# Side-chain swaps in a nanobody against an Acidocella response regulator receiver protein

The target was a response regulator receiver protein from an unclassified Acidocella.

Target sequence: MPKKNKSISKSTPLRILIAEDMASIAHLLCDVLKETGYDVVGPVATCVDAAKLVASSQLDAALLDIHLTDGTSYSLAASLVAQNLPFAFMSGDGAGYLPPEFCDRPTIGKPMSFDALLKMVEMLCASSMAGSPESKKIGI

Starting nanobody: QVQLQESGGGLVQPGGSLRLSCAASGSISRMINLGWYRQPPGKQREWVATITSRGNIYYADSVKGRFAISRDNAKNTVYLQMNDLKPEDTAVYYCNAFRRGGESWGQGTQVTVSS

Here is the predicted structure of the unmutated complex.
Amino acid sequence: MPKKNKSISKSTPLRILIAEDMASIAHLLCDVLKETGYDVVGPVATCVDAAKLVASSQLDAALLDIHLTDGTSYSLAASLVAQNLPFAFMSGDGAGYLPPEFCDRPTIGKPMSFDALLKMVEMLCASSMAGSPESKKIGI
Amino acid sequence: QVQLQESGGGLVQPGGSLRLSCAASGSISRMINLGWYRQPPGKQREWVATITSRGNIYYADSVKGRFAISRDNAKNTVYLQMNDLKPEDTAVYYCNAFRRGGESWGQGTQVTVSS
Repeated sequence: MPKKNKSISKSTPLRILIAEDMASIAHLLCDVLKETGYDVVGPVATCVDAAKLVASSQLDAALLDIHLTDGTSYSLAASLVAQNLPFAFMSGDGAGYLPPEFCDRPTIGKPMSFDALLKMVEMLCASSMAGSPESKKIGI
Repeated sequence: QVQLQESGGGLVQPGGSLRLSCAASGSISRMINLGWYRQPPGKQREWVATITSRGNIYYADSVKGRFAISRDNAKNTVYLQMNDLKPEDTAVYYCNAFRRGGESWGQGTQVTVSS
């Protein structure tokens, strides 16, 4: 006899922005996140389009490739920090080091481990929902 | 945890073909993703191809048009057909299965493309 099978309400899936310039990877990430219960905003391949979606959408977290079609995502990342929107970088092989202002930002390595992807998104979304001081000790 | 075992690797000349198989110890029909990765000598592992539970297929740019991923749910097997092989395709190839709660990897099969 199930005691507590009721999950937390699922009336509105959490919304994840994906900024990734390789279409195959972008669509694969979308498929994975949707299959695991998230909404995806985007995907977009440029910082300009990502910025438009940030301005026009309610987002719970973002995943940013470091290199997008129109340049690096660092200016976009700075605007997300200013807005307190949780995000992580996606870093390709031969990993560039993040600029000092982002050296502590969470990062997912490529090639993508989907288990690592889901753990990262769960952590980012928990940070967004919990914005209070007592939740800080569960990490980034 | 599903166990995965790759087979079908070997030595082949440039321009040749190989078909890799990945046998799973359990049902693959509920996996979110089934895929292939490879690790070239002295390099980091890289993504090759993925097939999703809905049948969507994605390839790395370096193999698109030459490689074809497929699955046979009845045999719990994932395949990678590799055509027009090049020396840069030399690597250990790994099968991957992902579902909520876990990711499984095979032990790898060596593919060597050399004249």

All structures and effects on binding described here were computed, not measured.

## Thr50Val

The first design changed the binder's Thr50 (numbered sequentially along the chain), a CDR2 residue resting against the target's Leu28. This swap within the binding region was predicted to strongly disfavor binding, so the starting nanobody remained the reference, the best design so far.

Val50 still met Leu28 and also reached the target's Phe114, while the binder's Glu103 came close to the like charge of the target's Asp115. Valine is about the size of threonine, so the missing hydroxyl or that repulsion may have mattered, but the contacts did not explain so large a loss.

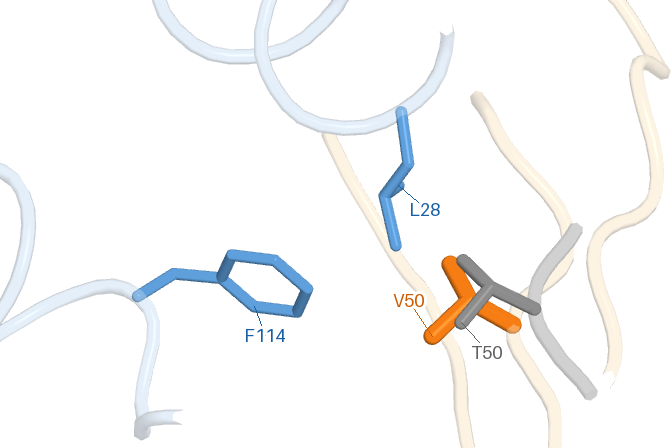
Thr50Val beside the target's Leu28 and Phe114, with the old side chain in gray, the new one in orange and target residues in blue. The close-ups each come from a single predicted structure, whose polar contacts are dashed; the text counts only contacts that most of the models share.

## Tyr59Phe

The binder's Tyr59, in CDR2, only grazed the target's Ser24. In the prediction, Tyr59Phe appeared inconsequential for binding, and the reference was unchanged.

Phe59 formed a hydrogen bond to Ser24 through its backbone, which needs no particular side chain. The tyrosine hydroxyl probably contributed little at this edge of the interface.

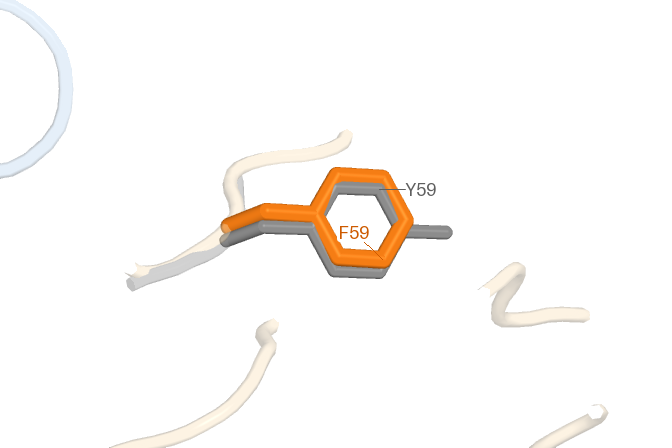
Tyr59Phe, with no target residue near enough to be drawn.

## Tyr58Arg and Arg100Gly

In CDR2, Tyr58 lay across the target's Ser24, His27, Leu28 and Asp31 and hydrogen-bonded to Asp31. In CDR3, Arg100 leaned on the target's Thr36 and bonded to its backbone. Introduced into the reference, Tyr58Arg and Arg100Gly were predicted to impair binding severely, and both were dropped.

The complex could not be modelled reliably. Arginine is probably a poor substitute for a flat ring against a helix, and glycine leaves no side chain to reach Thr36, but either swap could have caused the loss.

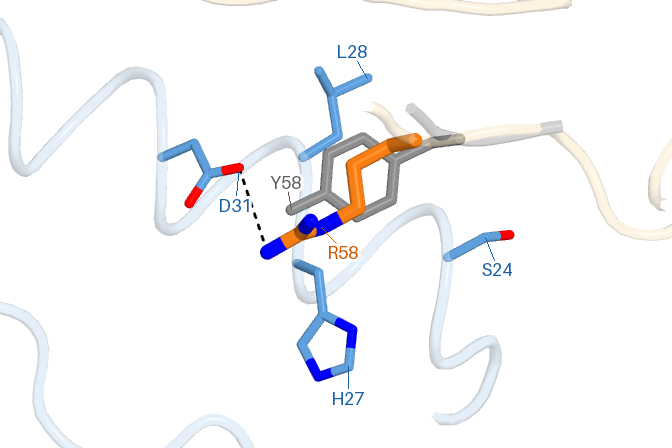
Tyr58Arg with the target's Ser24, His27, Leu28 and Asp31.

## Tyr58Ser and Phe98Trp

This design changed the same Tyr58 along with Phe98, a CDR3 residue nestled against the target's Phe114, Asp115 and Leu118. The pair was predicted to disfavor binding heavily and was not kept.

No dependable binding arrangement emerged. Serine retains a hydroxyl but gives up the ring that covered Leu28, whereas tryptophan stays aromatic and adds bulk. This design alone could not separate their effects.

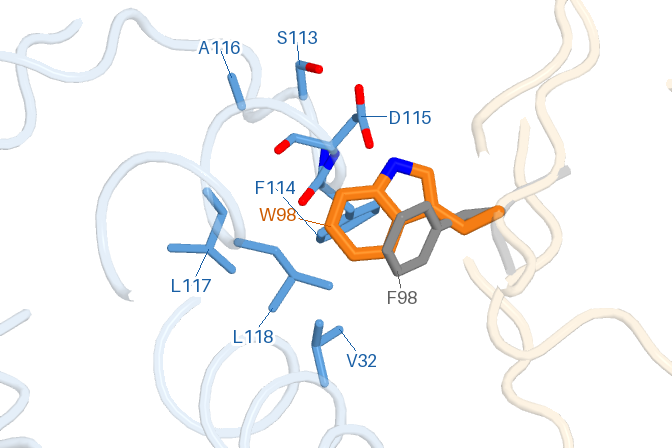
Phe98Trp, laid onto the earlier design's pose, among the target's Val32 and Ser113 through Leu118.

## Tyr59Leu and Phe98Glu

Here the binder's peripheral Tyr59, near the target's Ser24, became leucine, and Phe98, against the target's Phe114, Asp115 and Leu118, became glutamate. The combination appeared highly detrimental to predicted binding, leaving the reference in place.

The nanobody's position on the target was uncertain. Glu98 was the likelier cause, since it would bring a negative charge to a hydrophobic patch beside Asp115, although Leu59 was never tested alone.

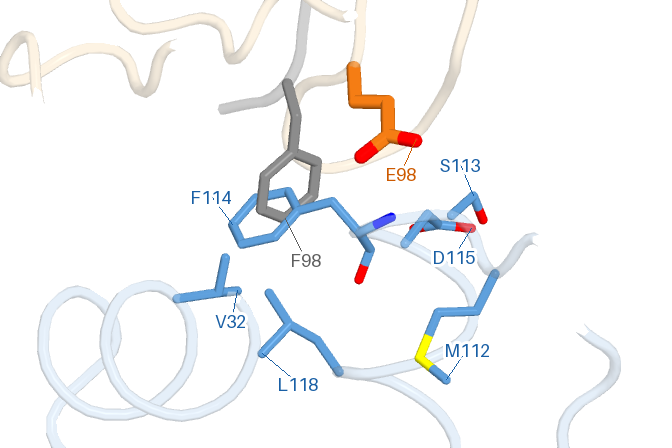
Phe98Glu with the target's Val32, Met112, Ser113, Phe114, Asp115 and Leu118.

## Glu103Leu

The binder's Glu103, in CDR3, hydrogen-bonded to the target's Ser113 and to the backbone of Asp115, against which it also rested. Made in the reference, the Glu103Leu change sharply impaired modelled binding and was discarded.

There was no trustworthy model of the new contacts. Leucine cannot accept hydrogen bonds through its side chain, so it probably suited this polar spot at the start of a target helix poorly.

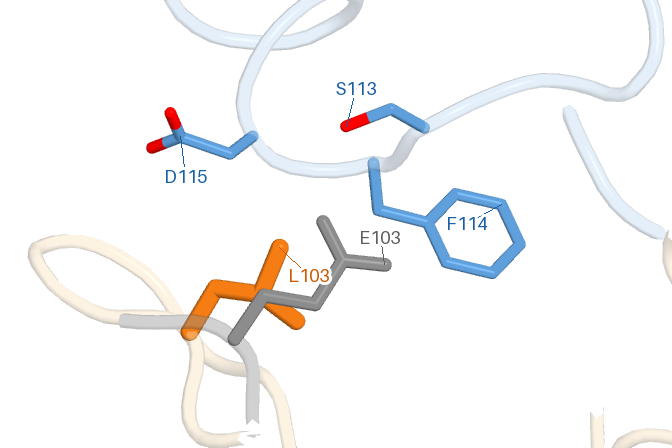
Glu103Leu next to the target's Ser113, Phe114 and Asp115.

## Phe98Val

This design changed only the binder's Phe98, which contacted the target's Phe114, Asp115 and Leu118. Phe98Val was predicted to disfavor binding, and phenylalanine stayed.

Val98 kept Phe114 and Asp115 but fell short of Leu118. The binder's Ile32 moved from the target's Glu35 to Leu118, and its Arg54 traded a salt bridge with Glu35 for simple contact, while its Thr52 gained a hydrogen bond there. Valine was probably too small for the patch, letting the neighboring loops settle differently.

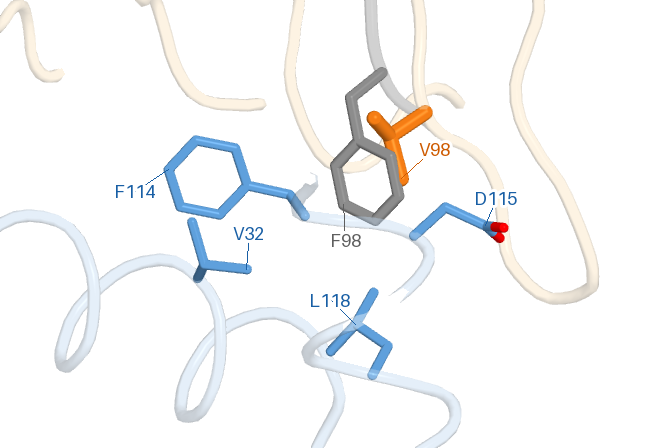
Phe98Val with the target's Val32, Phe114, Asp115 and Leu118.

## Phe98Trp and Arg99Lys

Phe98, on the same target patch, was swapped together with its CDR3 neighbor Arg99, which had no lasting contact with the target. The pair appeared beneficial to binding in the prediction, and this design became the reference.

Trp98 kept the old contacts, added the target's Val32 and hydrogen-bonded to Asp115. Lys99 brushed Asp115, the binder's Gly101 gained a backbone hydrogen bond to it, and Glu103 lost its bond to the target's Ser113. The larger ring may have fitted well, but the gain could be assigned only to the pair. Tryptophan's tolerance here did suggest that Ser58 had been the problem in the earlier pairing.

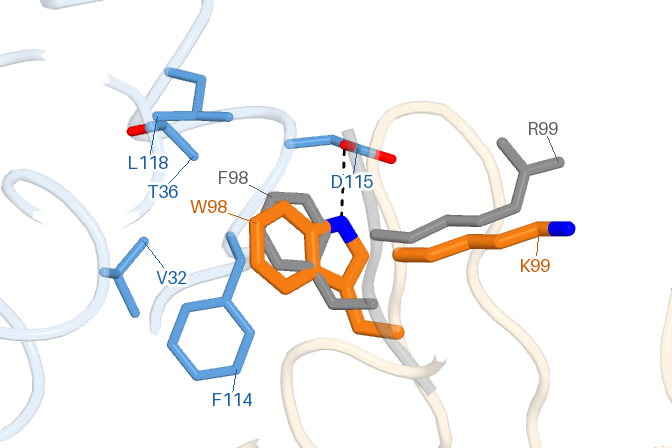
Phe98Trp and Arg99Lys with the target's Val32, Thr36, Phe114, Asp115 and Leu118.

## Asn33Thr

The binder's Asn33, in CDR1, sat against the target's Phe114. Swapped into the reference, Asn33Thr was predicted to boost binding, and it was carried forward with Trp98 and Lys99.

Thr33 kept the Phe114 contact, and the binder's Ser53 gained a hydrogen bond to the target's Glu35. Threonine may have offered the ring a methyl group while retaining a polar group useful to the surrounding loops.

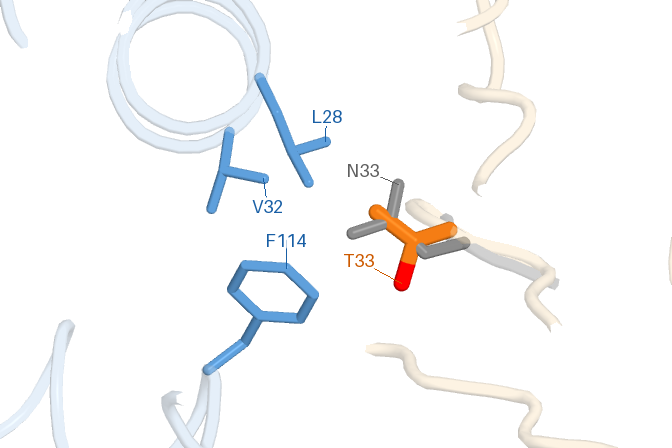
Asn33Thr near the target's Leu28, Val32 and Phe114.

## Gly102Glu and Glu103Asp

In the updated reference, the binder's Gly102 only skimmed the target's Asp115, and Glu103 lightly touched Ser113 and Asp115. Gly102Glu with Glu103Asp had a neutral predicted influence on binding, and neither was adopted.

Both new residues stayed just as loosely engaged. This part of CDR3 probably had enough access to solvent to tolerate the added charge, and aspartate preserved the carboxylate that leucine had removed.

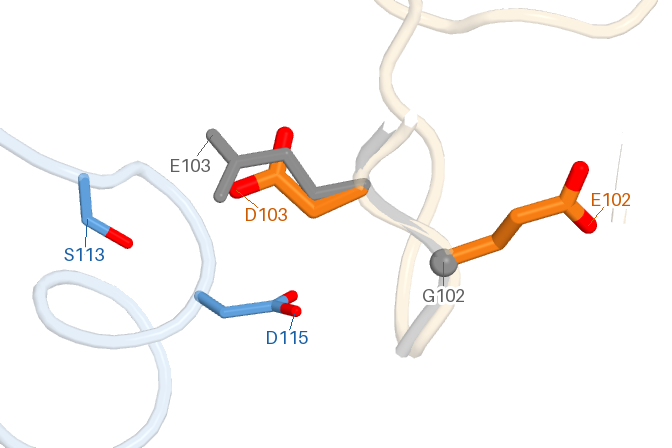
Gly102Glu and Glu103Asp by the target's Ser113 and Asp115.

## Thr52Asp and Trp98Leu

The binder's Thr52, in CDR2, made glancing contact with the target's Leu28 and Asp31. Trp98 covered the target's Val32, Phe114, Asp115 and Leu118 and bonded to Asp115. Thr52Asp with Trp98Leu appeared very detrimental to computed binding, so the reference stood.

No reliable complex was obtained. Asp52 may have been repelled by Asp31, and Leu98 lacked the broad aromatic face of the residues tolerated there. Either or both could have been responsible.

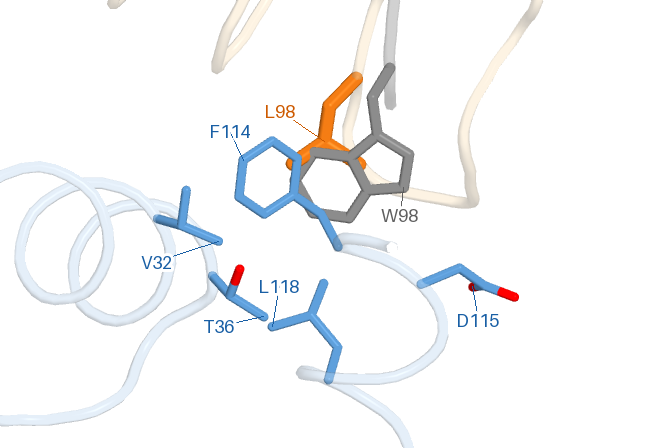
Trp98Leu with the target's Val32, Thr36, Phe114, Asp115 and Leu118.

## Thr33Ala and Gly101Asp

The binder's Thr33 contacted the target's Phe114, and the backbone of Gly101 bonded to the target's Asp115. Placed in the reference, Thr33Ala and Gly101Asp were predicted to impair binding and were set aside.

Ala33 still touched Phe114, but Asp101 lost the backbone bond and scarcely met Asp115. The binder's Glu103 drew near that same acid, and Arg100 lost a salt bridge to the target's Glu122. Crowded negative charges may have displaced CDR3, though the loss of threonine could also have contributed.

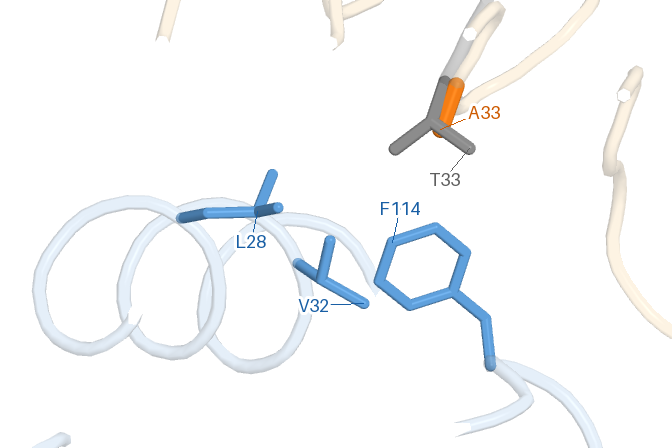
Thr33Ala near the target's Leu28, Val32 and Phe114.

## Thr33Val

This design changed only the binder's Thr33, against the target's Phe114. Thr33Val was expected to disfavor binding, and threonine was retained.

Val33 made the same contact, so the contacts offered no explanation. Because valine has nearly the shape of threonine, the hydroxyl probably mattered. The poorer prediction for asparagine suggested that polarity also had to come in a compact, branched form.

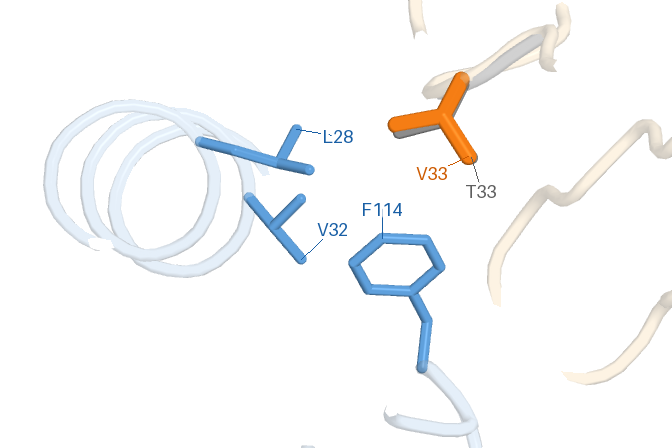
Thr33Val with the target's Leu28, Val32 and Phe114.

## Trp98Phe

The binder's Trp98, spanning the target's Val32, Phe114, Asp115 and Leu118, was returned to phenylalanine. Trp98Phe appeared inconsequential for predicted binding, and the reference kept tryptophan.

Phe98 gave up Val32 and the hydrogen bond to Asp115. The binder's Gly101 lost its own bond to Asp115 and Arg100 left Leu118, but Glu103 regained contact and a hydrogen bond with the target's Ser113. Either aromatic ring apparently sufficed, which cautioned against crediting tryptophan alone for the earlier gain with Lys99.

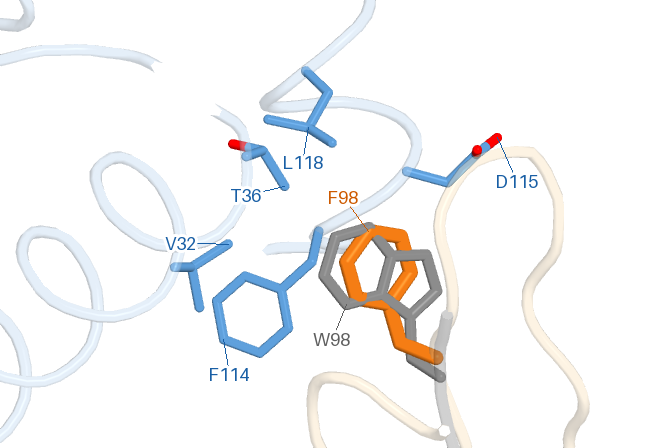
Trp98Phe with the target's Val32, Thr36, Phe114, Asp115 and Leu118.

## Tyr58Thr

The binder's Tyr58 still covered the target's Ser24, His27, Leu28 and Asp31, with a hydrogen bond to Asp31. Introduced into the reference, Tyr58Thr greatly impaired modelled binding and was not carried forward.

Thr58 bonded to the backbone of Ser24 and touched Ser24 and Ile25, leaving the other three residues. The binder's Thr52 and Arg54 picked up Asp31, and Arg54 also reached the target's Lys34. However, the framework's Trp47 lost Ser24 and Leu28, and its Tyr37 lost the target's Pro111. The ring had probably helped seat the whole nanobody, consistent with the predicted losses in the Arg58 and Ser58 designs.

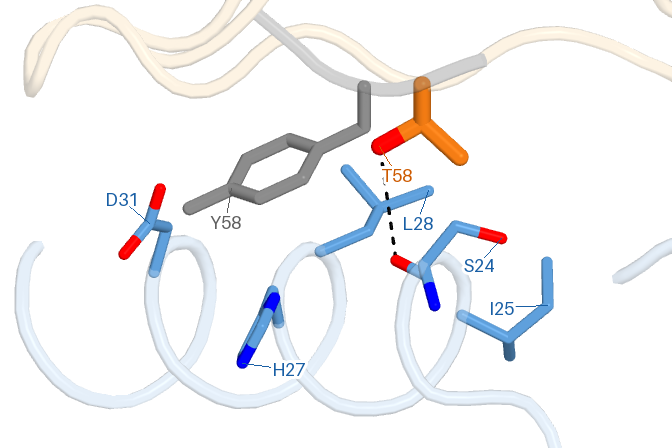
Tyr58Thr with the target's Ser24, Ile25, His27, Leu28 and Asp31.

## Thr52Val and Arg54Ser

In CDR2, Thr52 lay at the fringe of the target's Leu28 and Asp31, and Arg54 formed a salt bridge with the target's Glu35. Together, Thr52Val and Arg54Ser were predicted to favor binding, and this design became the reference.

Val52 settled against the target's Asp31 and Val32. Ser54 hydrogen-bonded to Asp31, contacted Glu35 and bonded to it through its own backbone. The binder's Ile32 shifted from Glu35 to the target's Thr36, which Trp98 now also reached. A closer fit of CDR2 to the helix may have outweighed the lost salt bridge, though neither swap was tested alone.

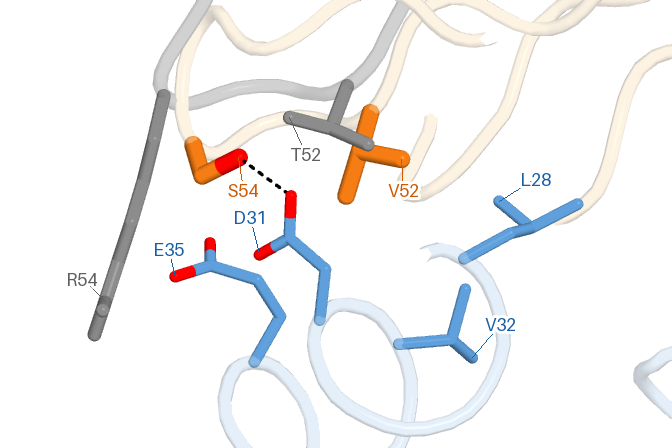
Thr52Val and Arg54Ser with the target's Leu28, Asp31, Val32 and Glu35.

## Tyr58Phe

The binder's Tyr58 now rested on the target's His27, Leu28 and Asp31 and still hydrogen-bonded to Asp31. Tyr58Phe appeared to make little difference to computed binding, so tyrosine stayed.

Phe58 kept all three contacts without the hydrogen bond, and the binder's Asn56 gained contact with Asp31. Set beside Tyr58Thr, this suggested that the ring mattered much more than the hydroxyl.

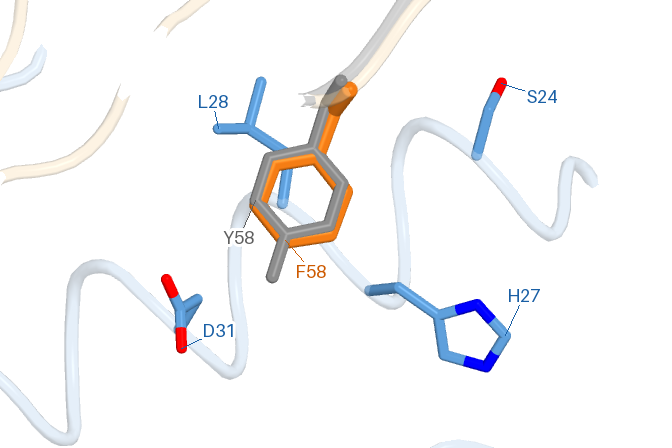
Tyr58Phe with the target's Ser24, His27, Leu28 and Asp31.

## The best design

The best design carried Asn33Thr, Thr52Val, Arg54Ser, Phe98Trp and Arg99Lys. It was predicted to bind far better than the starting nanobody, and its interface was modelled with confidence.

Final nanobody: QVQLQESGGGLVQPGGSLRLSCAASGSISRMITLGWYRQPPGKQREWVATIVSSGNIYYADSVKGRFAISRDNAKNTVYLQMNDLKPEDTAVYYCNAWKRGGESWGQGTQVTVSS

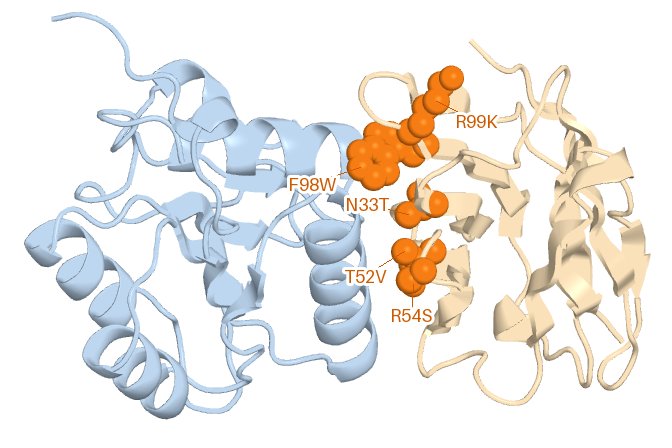
The whole final complex, with the target in pale blue, the binder in pale orange and the side chains that differ from the start as orange spheres.

## What this target wants from a binder

The predictions favored an aromatic residue at each of two binder positions: tyrosine or phenylalanine at 58, over the target's His27, Leu28 and Asp31, and tryptophan or phenylalanine at 98, against its Phe114, Asp115 and Leu118. Threonine was preferred at 33, beside Phe114, and at 50, beside Leu28. Along the helix bearing Asp31 and Glu35, the models favored Val52 and Ser54 as a pair, with Ser53 and Asn56 supplying further hydrogen bonds.

The binder's Trp47 supported the interface at the target's Ser24, Ile25 and Leu28, as did Tyr37 and Arg45 at Pro111, though none was varied. In CDR3, the best design used Arg100 at the target's Thr36, the Gly101 backbone at Asp115 and Glu103 at Ser113. Lys99 came only with Trp98, and the conservative swap at 59 and the acidic pair at 102 and 103 made little difference.

The predictions argued against non-aromatic residues at 58 or 98, valine at 33 or 50, and leucine at 103. Acids at 52, 98 and 101, close to the target's Asp31 or Asp115, also looked unfavorable, although each was seen only alongside another swap.